# Editing a nanobody against a Catenovulum DUF1904 family protein

Target sequence: MPHLRLYAVPEEAAVAASETLLPKLAEIVDCPLDYFTLQLVNSTFYSAGKKVCGEPYIDVHWFAREQAVQDKFAACVQEFFLPYFSGQDITCVFTTLEGKDYYENGVHY

Starting nanobody: EVQLVESGGGLVQAGGSLRLSCVASGIDRDLLLVAWYRQPPGNERDWVATIWRSRLYYADSVKGRFTVSRDNAKNTLYLQMNSLEPEDTATYYCWDEVDNIWGQGTLVTVSS

Folding the sequences together gives this model.
Amino acid sequence: MPHLRLYAVPEEAAVAASETLLPKLAEIVDCPLDYFTLQLVNSTFYSAGKKVCGEPYIDVHWFAREQAVQDKFAACVQEFFLPYFSGQDITCVFTTLEGKDYYENGVHY
Amino acid sequence: EVQLVESGGGLVQAGGSLRLSCVASGIDRDLLLVAWYRQPPGNERDWVATIWRSRLYYADSVKGRFTVSRDNAKNTLYLQMNSLEPEDTATYYCWDEVDNIWGQGTLVTVSS
């Protein structure tokens, strides 16, 4: 159930991530690849009353694992996206899913 | 408080079979996302099989030999292990991913 949302990321990077990043992440987590979803989220950024270019932001919602696994996951994400950006910070944030708050077909986990 | 307890491990000859059980207590929901892992002596834990709602997943090393199942009425996860090989020797753990709860493990030893 790792749900990855990509903001301010080129579509070519999102396509490549779906082919090579996700299998590496599944190996780090030691889980089926089918757990993963990957979205490219179209978004507009604003600062001081003006439209600006966003910096890459990767939002991960998952049933959490140990900090060591999370650190490896984040490092893998950083390494993958780094070549697509020059001089920009890459942000990766994790949000823990709680089973009672996660519904599928009207039934929570 | 949810607790998982594995049982059914033991010594078996190569080619033999074992059935492991994992009983969940203190649970107020169905076991919708549960797995078996194993830890060979001197190695890290490896994924074996997962039940994700109605979907079943297996590691390549156990496909066709192992079958995972669950009985929600009994809050029990099962692992049927057939055609056992010495490489299957490990401590087997059940895991509830939703609450990140591990069982204590049950040792399986496969002799050649």

The site on this DUF1904 family protein consists mostly of loops, with Asp34 and Tyr35 in a helix. Target Met1, Pro32, Tyr35, Phe63 and Tyr109 offer nonpolar surface, while Asp30, Asp34, Arg65 and Glu104 supply charge. Numbering is sequential along each chain and follows no antibody scheme.

All structures and binding outcomes here are computed predictions, not measurements. Each variant is made from, and compared with, the parent sequence, meaning the best design so far.

## 1. p.Val98Glu

With p.Val98Glu in CDR3, predicted affinity falls sharply. Binder Val98 lies against target Phe63 and Tyr109, whereas the variant cannot be placed reliably. A carboxylate probably pays too much to shed its water beside these rings.

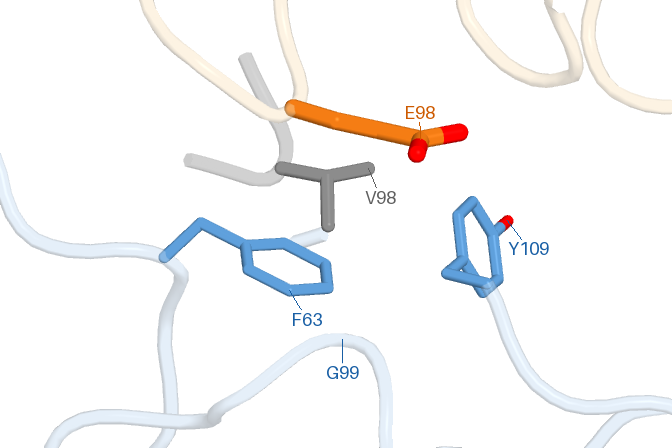
Binder p.Val98Glu, old side chain gray and new orange, with target Phe63, Gly99 and Tyr109 in blue. Here and below, any dashes link polar atoms that lie close in one sampled model; the text goes by what most predictions agree on, which may be fewer bonds.

## 2. p.Tyr57Phe

The CDR2 edit p.Tyr57Phe leaves computed binding about level and is not kept. The ring still meets target Pro32 and Asp34, but the hydrogen bond to Asp34 disappears. The hydroxyl seems dispensable, perhaps because binder Arg55 gains a salt bridge to that aspartate.

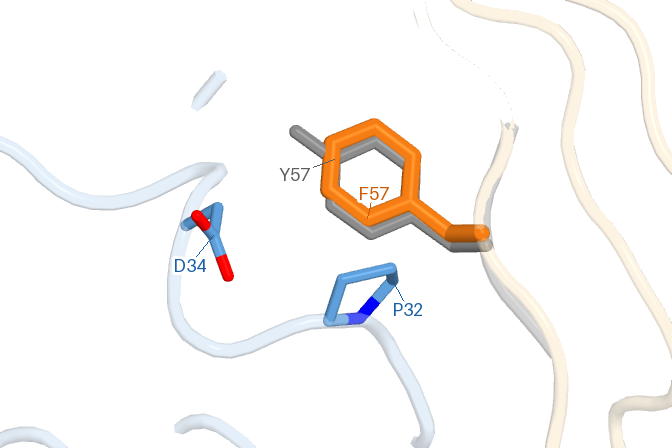
Binder p.Tyr57Phe with target Pro32 and Asp34.

## 3. p.Leu33Val

In CDR1, p.Leu33Val gives a far poorer predicted binder. Leucine nestles among target Met1, Tyr35, Phe63 and Tyr109; with valine, no dependable complex emerges. Valine is also nonpolar, but it is shorter and branches nearer the backbone, so it may fail to fill this space.

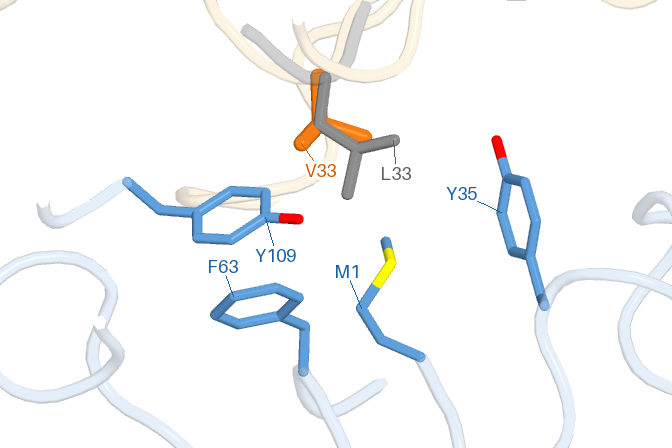
Binder p.Leu33Val with target Met1, Tyr35, Phe63 and Tyr109.

## 4. p.Ser54Arg and p.Tyr57Ser

Combining p.Ser54Arg and p.Tyr57Ser in CDR2 sends computed binding far down. In the parent, binder Ser54 has no stable target contact, while Tyr57 covers target Pro32 and Asp34. The variant's placement is uncertain. Losing the ring is a plausible cause, though the added arginine may contribute.

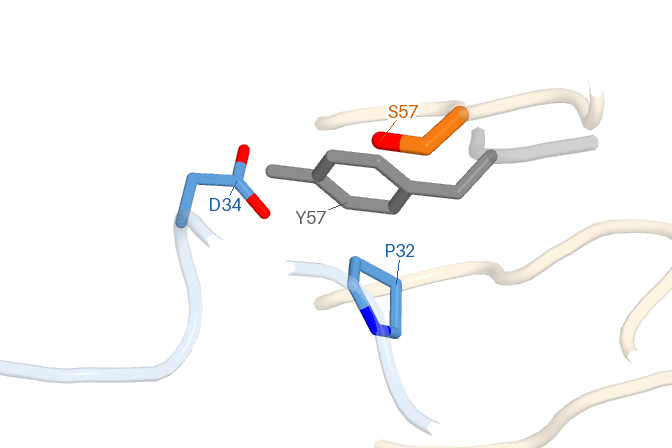
Binder p.Tyr57Ser with target Pro32 and Asp34.

## 5. p.Tyr57His

The p.Tyr57His variant is inferior by the score and has no reliable docking geometry. Since phenylalanine is tolerated here, losing the hydroxyl is an unlikely explanation. Histidine's smaller, more polar ring probably suits target Pro32 less well.

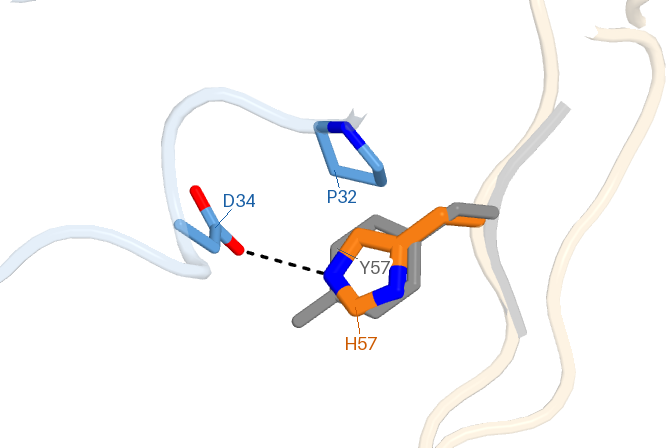
Binder p.Tyr57His with target Pro32 and Asp34.

## 6. p.Leu33Arg

With p.Leu33Arg, predicted affinity drops steeply, and the model finds no convincing complex. The edit brings a long, charged side chain to where leucine meets target Met1 and the aromatic cluster. Together with the valine result, this suggests that both shape and nonpolar character matter.

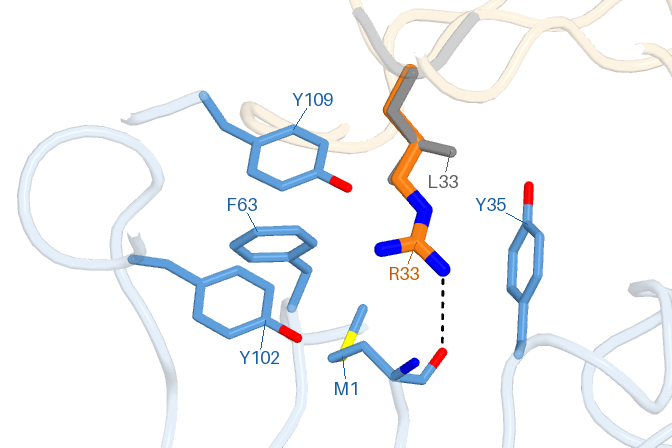
Binder p.Leu33Arg with target Met1, Tyr35, Phe63, Tyr102 and Tyr109.

## 7. p.Arg53Leu and p.Glu97Phe

Pairing p.Arg53Leu in CDR2 with p.Glu97Phe in CDR3 gives a comparable predicted binder, so the parent stays. Binder Leu53 still touches target Glu104, and binder Arg55 takes over the salt bridge. Position 97 gives up its salt bridge to target Arg65 and hydrogen bond to Tyr35. Its new ring contacts target Met1, Cys31, Tyr35 and Phe63, and its backbone bonds to Arg65.

Elsewhere, binder Leu33 loses target Phe63 and Tyr109, while binder Trp95 gains Cys31 and Pro32. Gains and losses may roughly cancel.

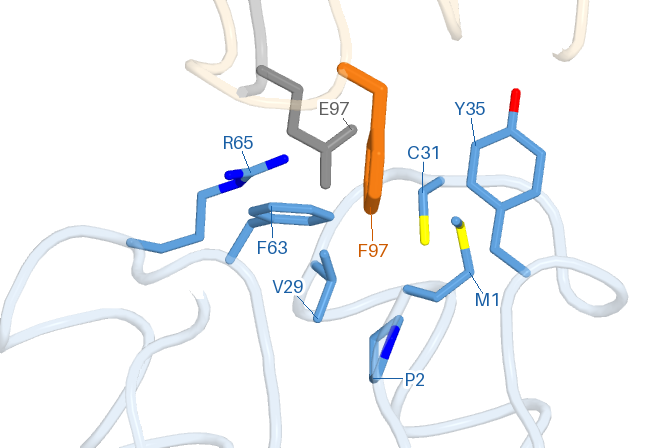
Binder p.Glu97Phe with target residues including Met1, Cys31, Tyr35, Phe63 and Arg65.

## 8. p.Trp52Phe and p.Glu97Pro

The variant carrying p.Trp52Phe in CDR2 and p.Glu97Pro in CDR3 is far inferior by the score, with no trustworthy placement. Binder Trp52 rests against target Met1, Asp34 and Tyr109 and hydrogen-bonds to Tyr109. Phenylalanine is smaller and lacks the ring NH, while proline removes the charge that pairs with target Arg65. Either edit could be responsible.

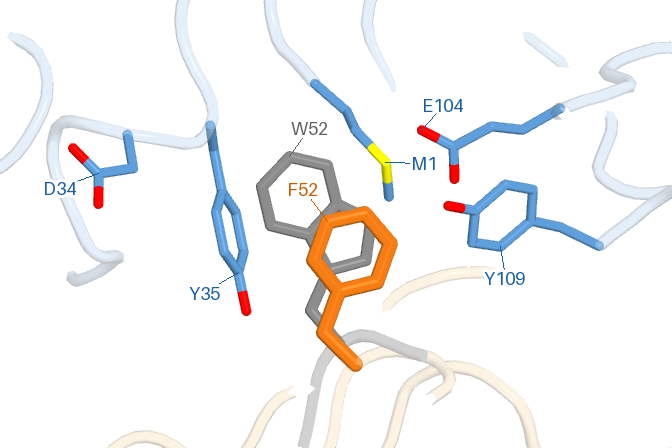
Binder p.Trp52Phe with target Met1, Asp34, Tyr35, Glu104 and Tyr109.

## 9. p.Arg29Tyr and p.Leu32Ile

After the CDR1 edits p.Arg29Tyr and p.Leu32Ile, computed binding goes down. In the parent, binder Leu32 leans on target Tyr109, which binder Arg29 only grazes. The variant's geometry is uncertain, and these modest contacts do not explain the loss.

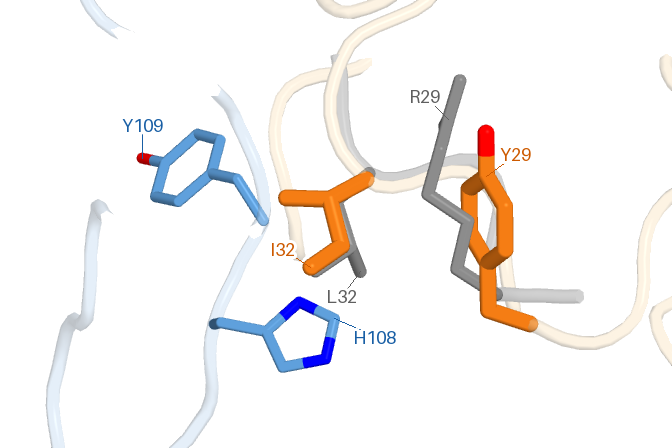
Binder p.Arg29Tyr and p.Leu32Ile with target His108 and Tyr109.

## 10. p.Leu32Met and p.Glu97Pro

Together, p.Leu32Met and p.Glu97Pro make a poorer predicted binder without a well-defined complex. Proline cannot reproduce binder Glu97's bonds to target Tyr35 and Arg65, and it constrains the CDR3 backbone. Both Pro97 variants lose ground, but neither isolates it; here methionine may also disturb the contact with target Tyr109.

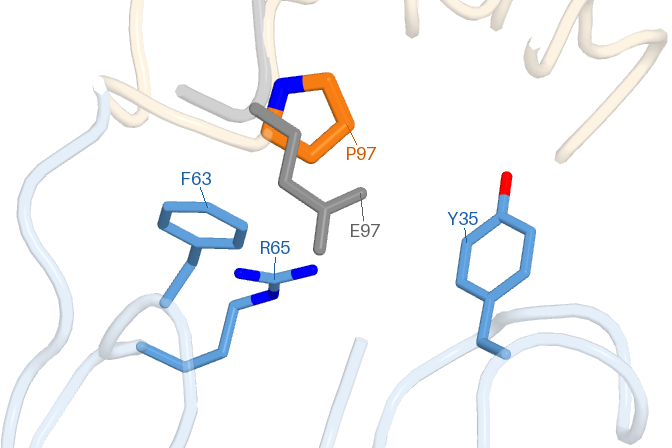
Binder p.Glu97Pro with target Tyr35, Phe63 and Arg65.

## 11. p.Asn100Pro

With p.Asn100Pro in CDR3, predicted affinity rises, and the variant becomes the parent sequence. Both residues merely brush target Ala64, so direct contact does not explain the gain. Target Tyr35 switches its hydrogen bond from binder Glu97 to Thr50, and binder Arg53 loses some contact with target Glu104. Proline may act indirectly by steadying the loop.

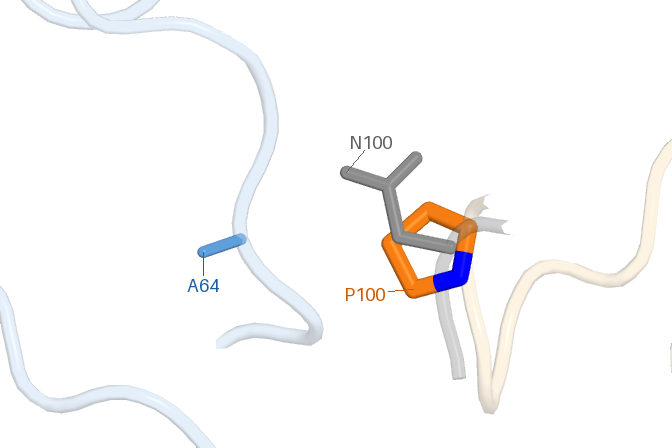
Binder p.Asn100Pro with target Ala64.

## 12. p.Arg53Gln and p.Trp95Tyr

Adding p.Arg53Gln in CDR2 and p.Trp95Tyr in CDR3 yields a better predicted binder, and both edits join Pro100 in the parent sequence. Binder Gln53 hydrogen-bonds to target Glu104 and touches Tyr109, while the salt bridge to Glu104 passes to binder Arg55. Binder Tyr95 keeps tryptophan's contact with target Arg65 and adds a hydrogen bond.

The richer polar network may outweigh the contacts that binder Leu33 and Trp52 lose with target Tyr35 and Asp34, respectively. Neither edit can be credited alone.

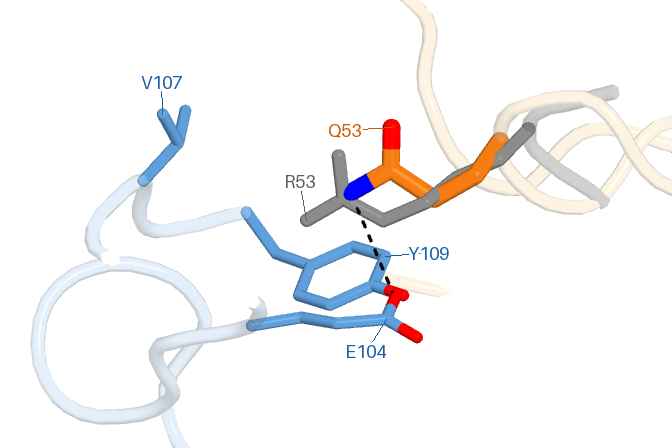
Binder p.Arg53Gln with target Glu104, Val107 and Tyr109.

## 13. p.Glu97Arg

The charge reversal p.Glu97Arg makes computed binding go down steeply. In the current parent, binder Glu97 touches target Tyr35 and forms a salt bridge with Arg65. Arginine bonds to the backbone of target Phe63 and Ala64 but puts positive charge beside Arg65, which loses its hydrogen bonds to binder Tyr37 and Tyr95. Repulsion probably outweighs the new contacts.

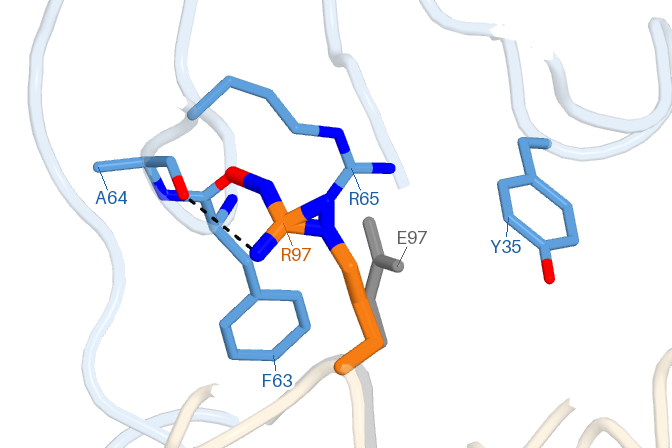
Binder p.Glu97Arg with target Tyr35, Phe63, Ala64 and Arg65.

## 14. p.Leu32Asn and p.Pro100Asn

With p.Leu32Asn and the reversion p.Pro100Asn, predicted affinity is essentially unchanged, and the parent is retained. Binder Asn32 preserves the contact with target Tyr109. Binder Asn100 now meets target Arg65, whose hydrogen bond to binder Tyr37 is lost. In this combination, neither Leu32 nor Pro100 appears essential.

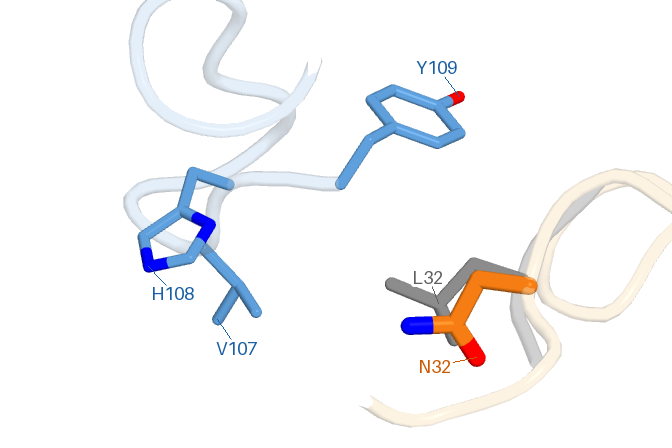
Binder p.Leu32Asn with target Val107, His108 and Tyr109.

## 15. p.Arg29Gln and p.Glu97Asp

The edits p.Arg29Gln and p.Glu97Asp produce a much poorer predicted binder. Binder Gln29 gains hydrogen bonds to target His108, and Asp97 keeps the salt bridge to target Arg65 while bonding to Tyr35. Only binder Tyr37's bond to Arg65 is lost, so the contacts explain little. The shorter acid might strain CDR3, but its effect is not isolated.

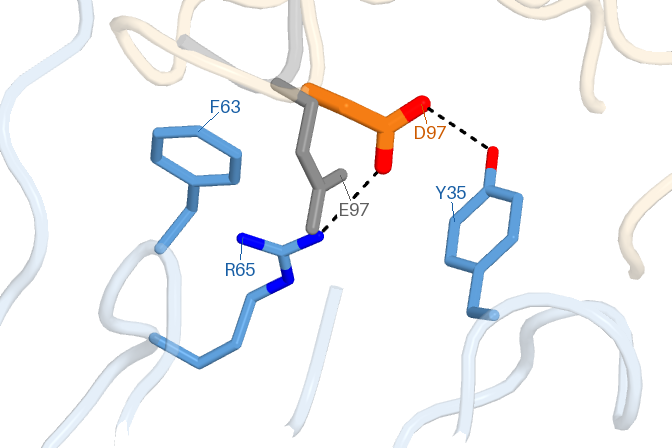
Binder p.Glu97Asp with target Tyr35, Phe63 and Arg65.

## 16. p.Leu32Phe and p.Leu33Met

The CDR1 pair p.Leu32Phe and p.Leu33Met is about equal by the score and is not carried forward. Binder Phe32 extends the contact from target Tyr109 to Val107 and His108. Binder Met33 keeps target Met1 and gains Tyr35, but leaves Phe63 and Tyr109. Broader coverage at one position may offset a loss at the other.

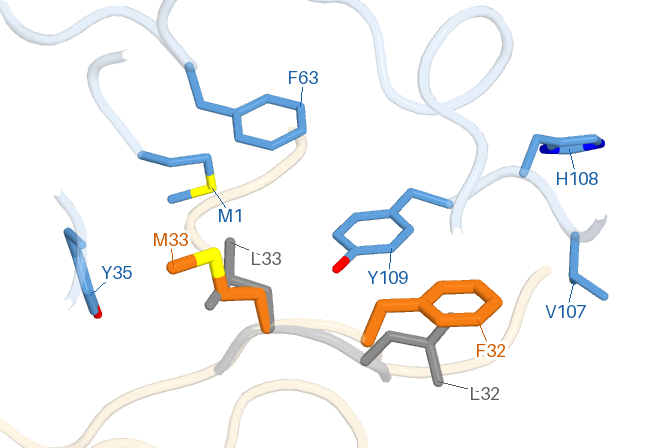
Binder p.Leu32Phe and p.Leu33Met with target Met1, Tyr35, Phe63, Val107, His108 and Tyr109.

## 17. p.Arg55Ser

With p.Arg55Ser in CDR2, predicted affinity falls, and the parent stands. The salt bridge to target Glu104 vanishes, and serine makes no lasting target contact. Although binder Leu33 regains target Tyr35, this apparently does not replace the charge pair.

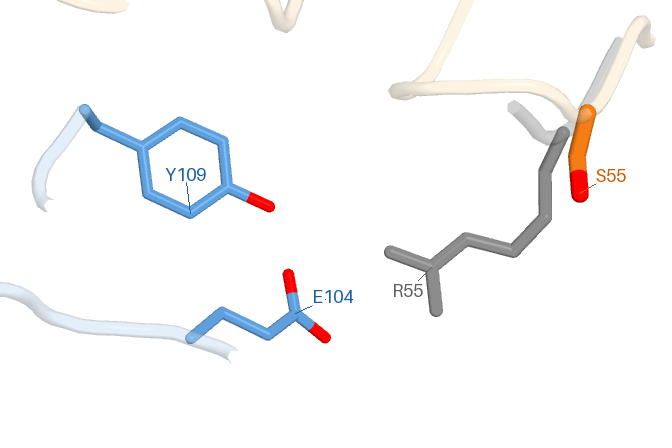
Binder p.Arg55Ser with target Glu104 and Tyr109.

## Final design

The best design is variant 12, which carries p.Arg53Gln, p.Trp95Tyr and p.Asn100Pro. It is a far better predicted binder than the start, although confidence in its modelled interface is moderate.

Final sequence: EVQLVESGGGLVQAGGSLRLSCVASGIDRDLLLVAWYRQPPGNERDWVATIWQSRLYYADSVKGRFTVSRDNAKNTLYLQMNSLEPEDTATYYCYDEVDPIWGQGTLVTVSS

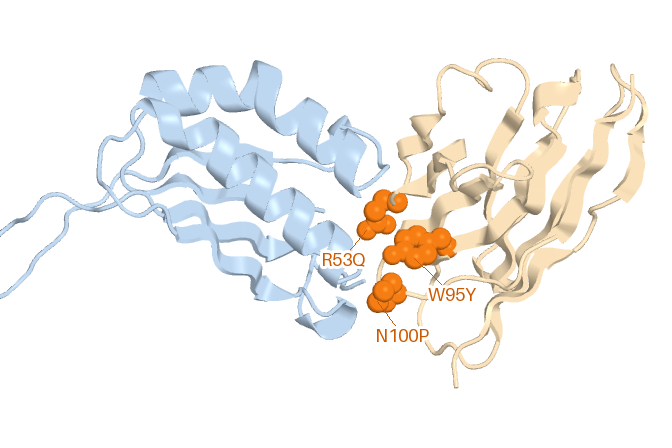
The final complex, with the target pale blue, the binder pale orange and side chains that differ from the start as orange spheres.

## What the predictions favor

Against target Met1, Phe63 and Tyr109, the predictions favor well-fitted nonpolar side chains, namely binder Leu33 and Val98, with Trp52 alongside. Binder position 57, near target Pro32 and Asp34, accepts tyrosine or phenylalanine. Binder framework residues Tyr37 and Trp47 hold target Asp30, and binder Thr50 bonds to target Tyr35, but these positions are untested.

Around this core, the predictions favor complementary polar partners. Target Glu104 pairs with binder Arg55 and Gln53, and target Arg65 with binder Glu97 and Tyr95. Gln53 and Tyr95 are supported only as a pair. Binder Pro100 helps when introduced, though a later combination does as well without it. Paired edits also tolerate asparagine or phenylalanine at 32, methionine at 33 and phenylalanine at 97.

In the binder, the predictions argue against valine or arginine at 33, serine at 55, histidine at 57, arginine at 97 and glutamate at 98. Phenylalanine at 52, serine at 57 and proline or aspartate at 97 are also suspect, on evidence from combined edits only.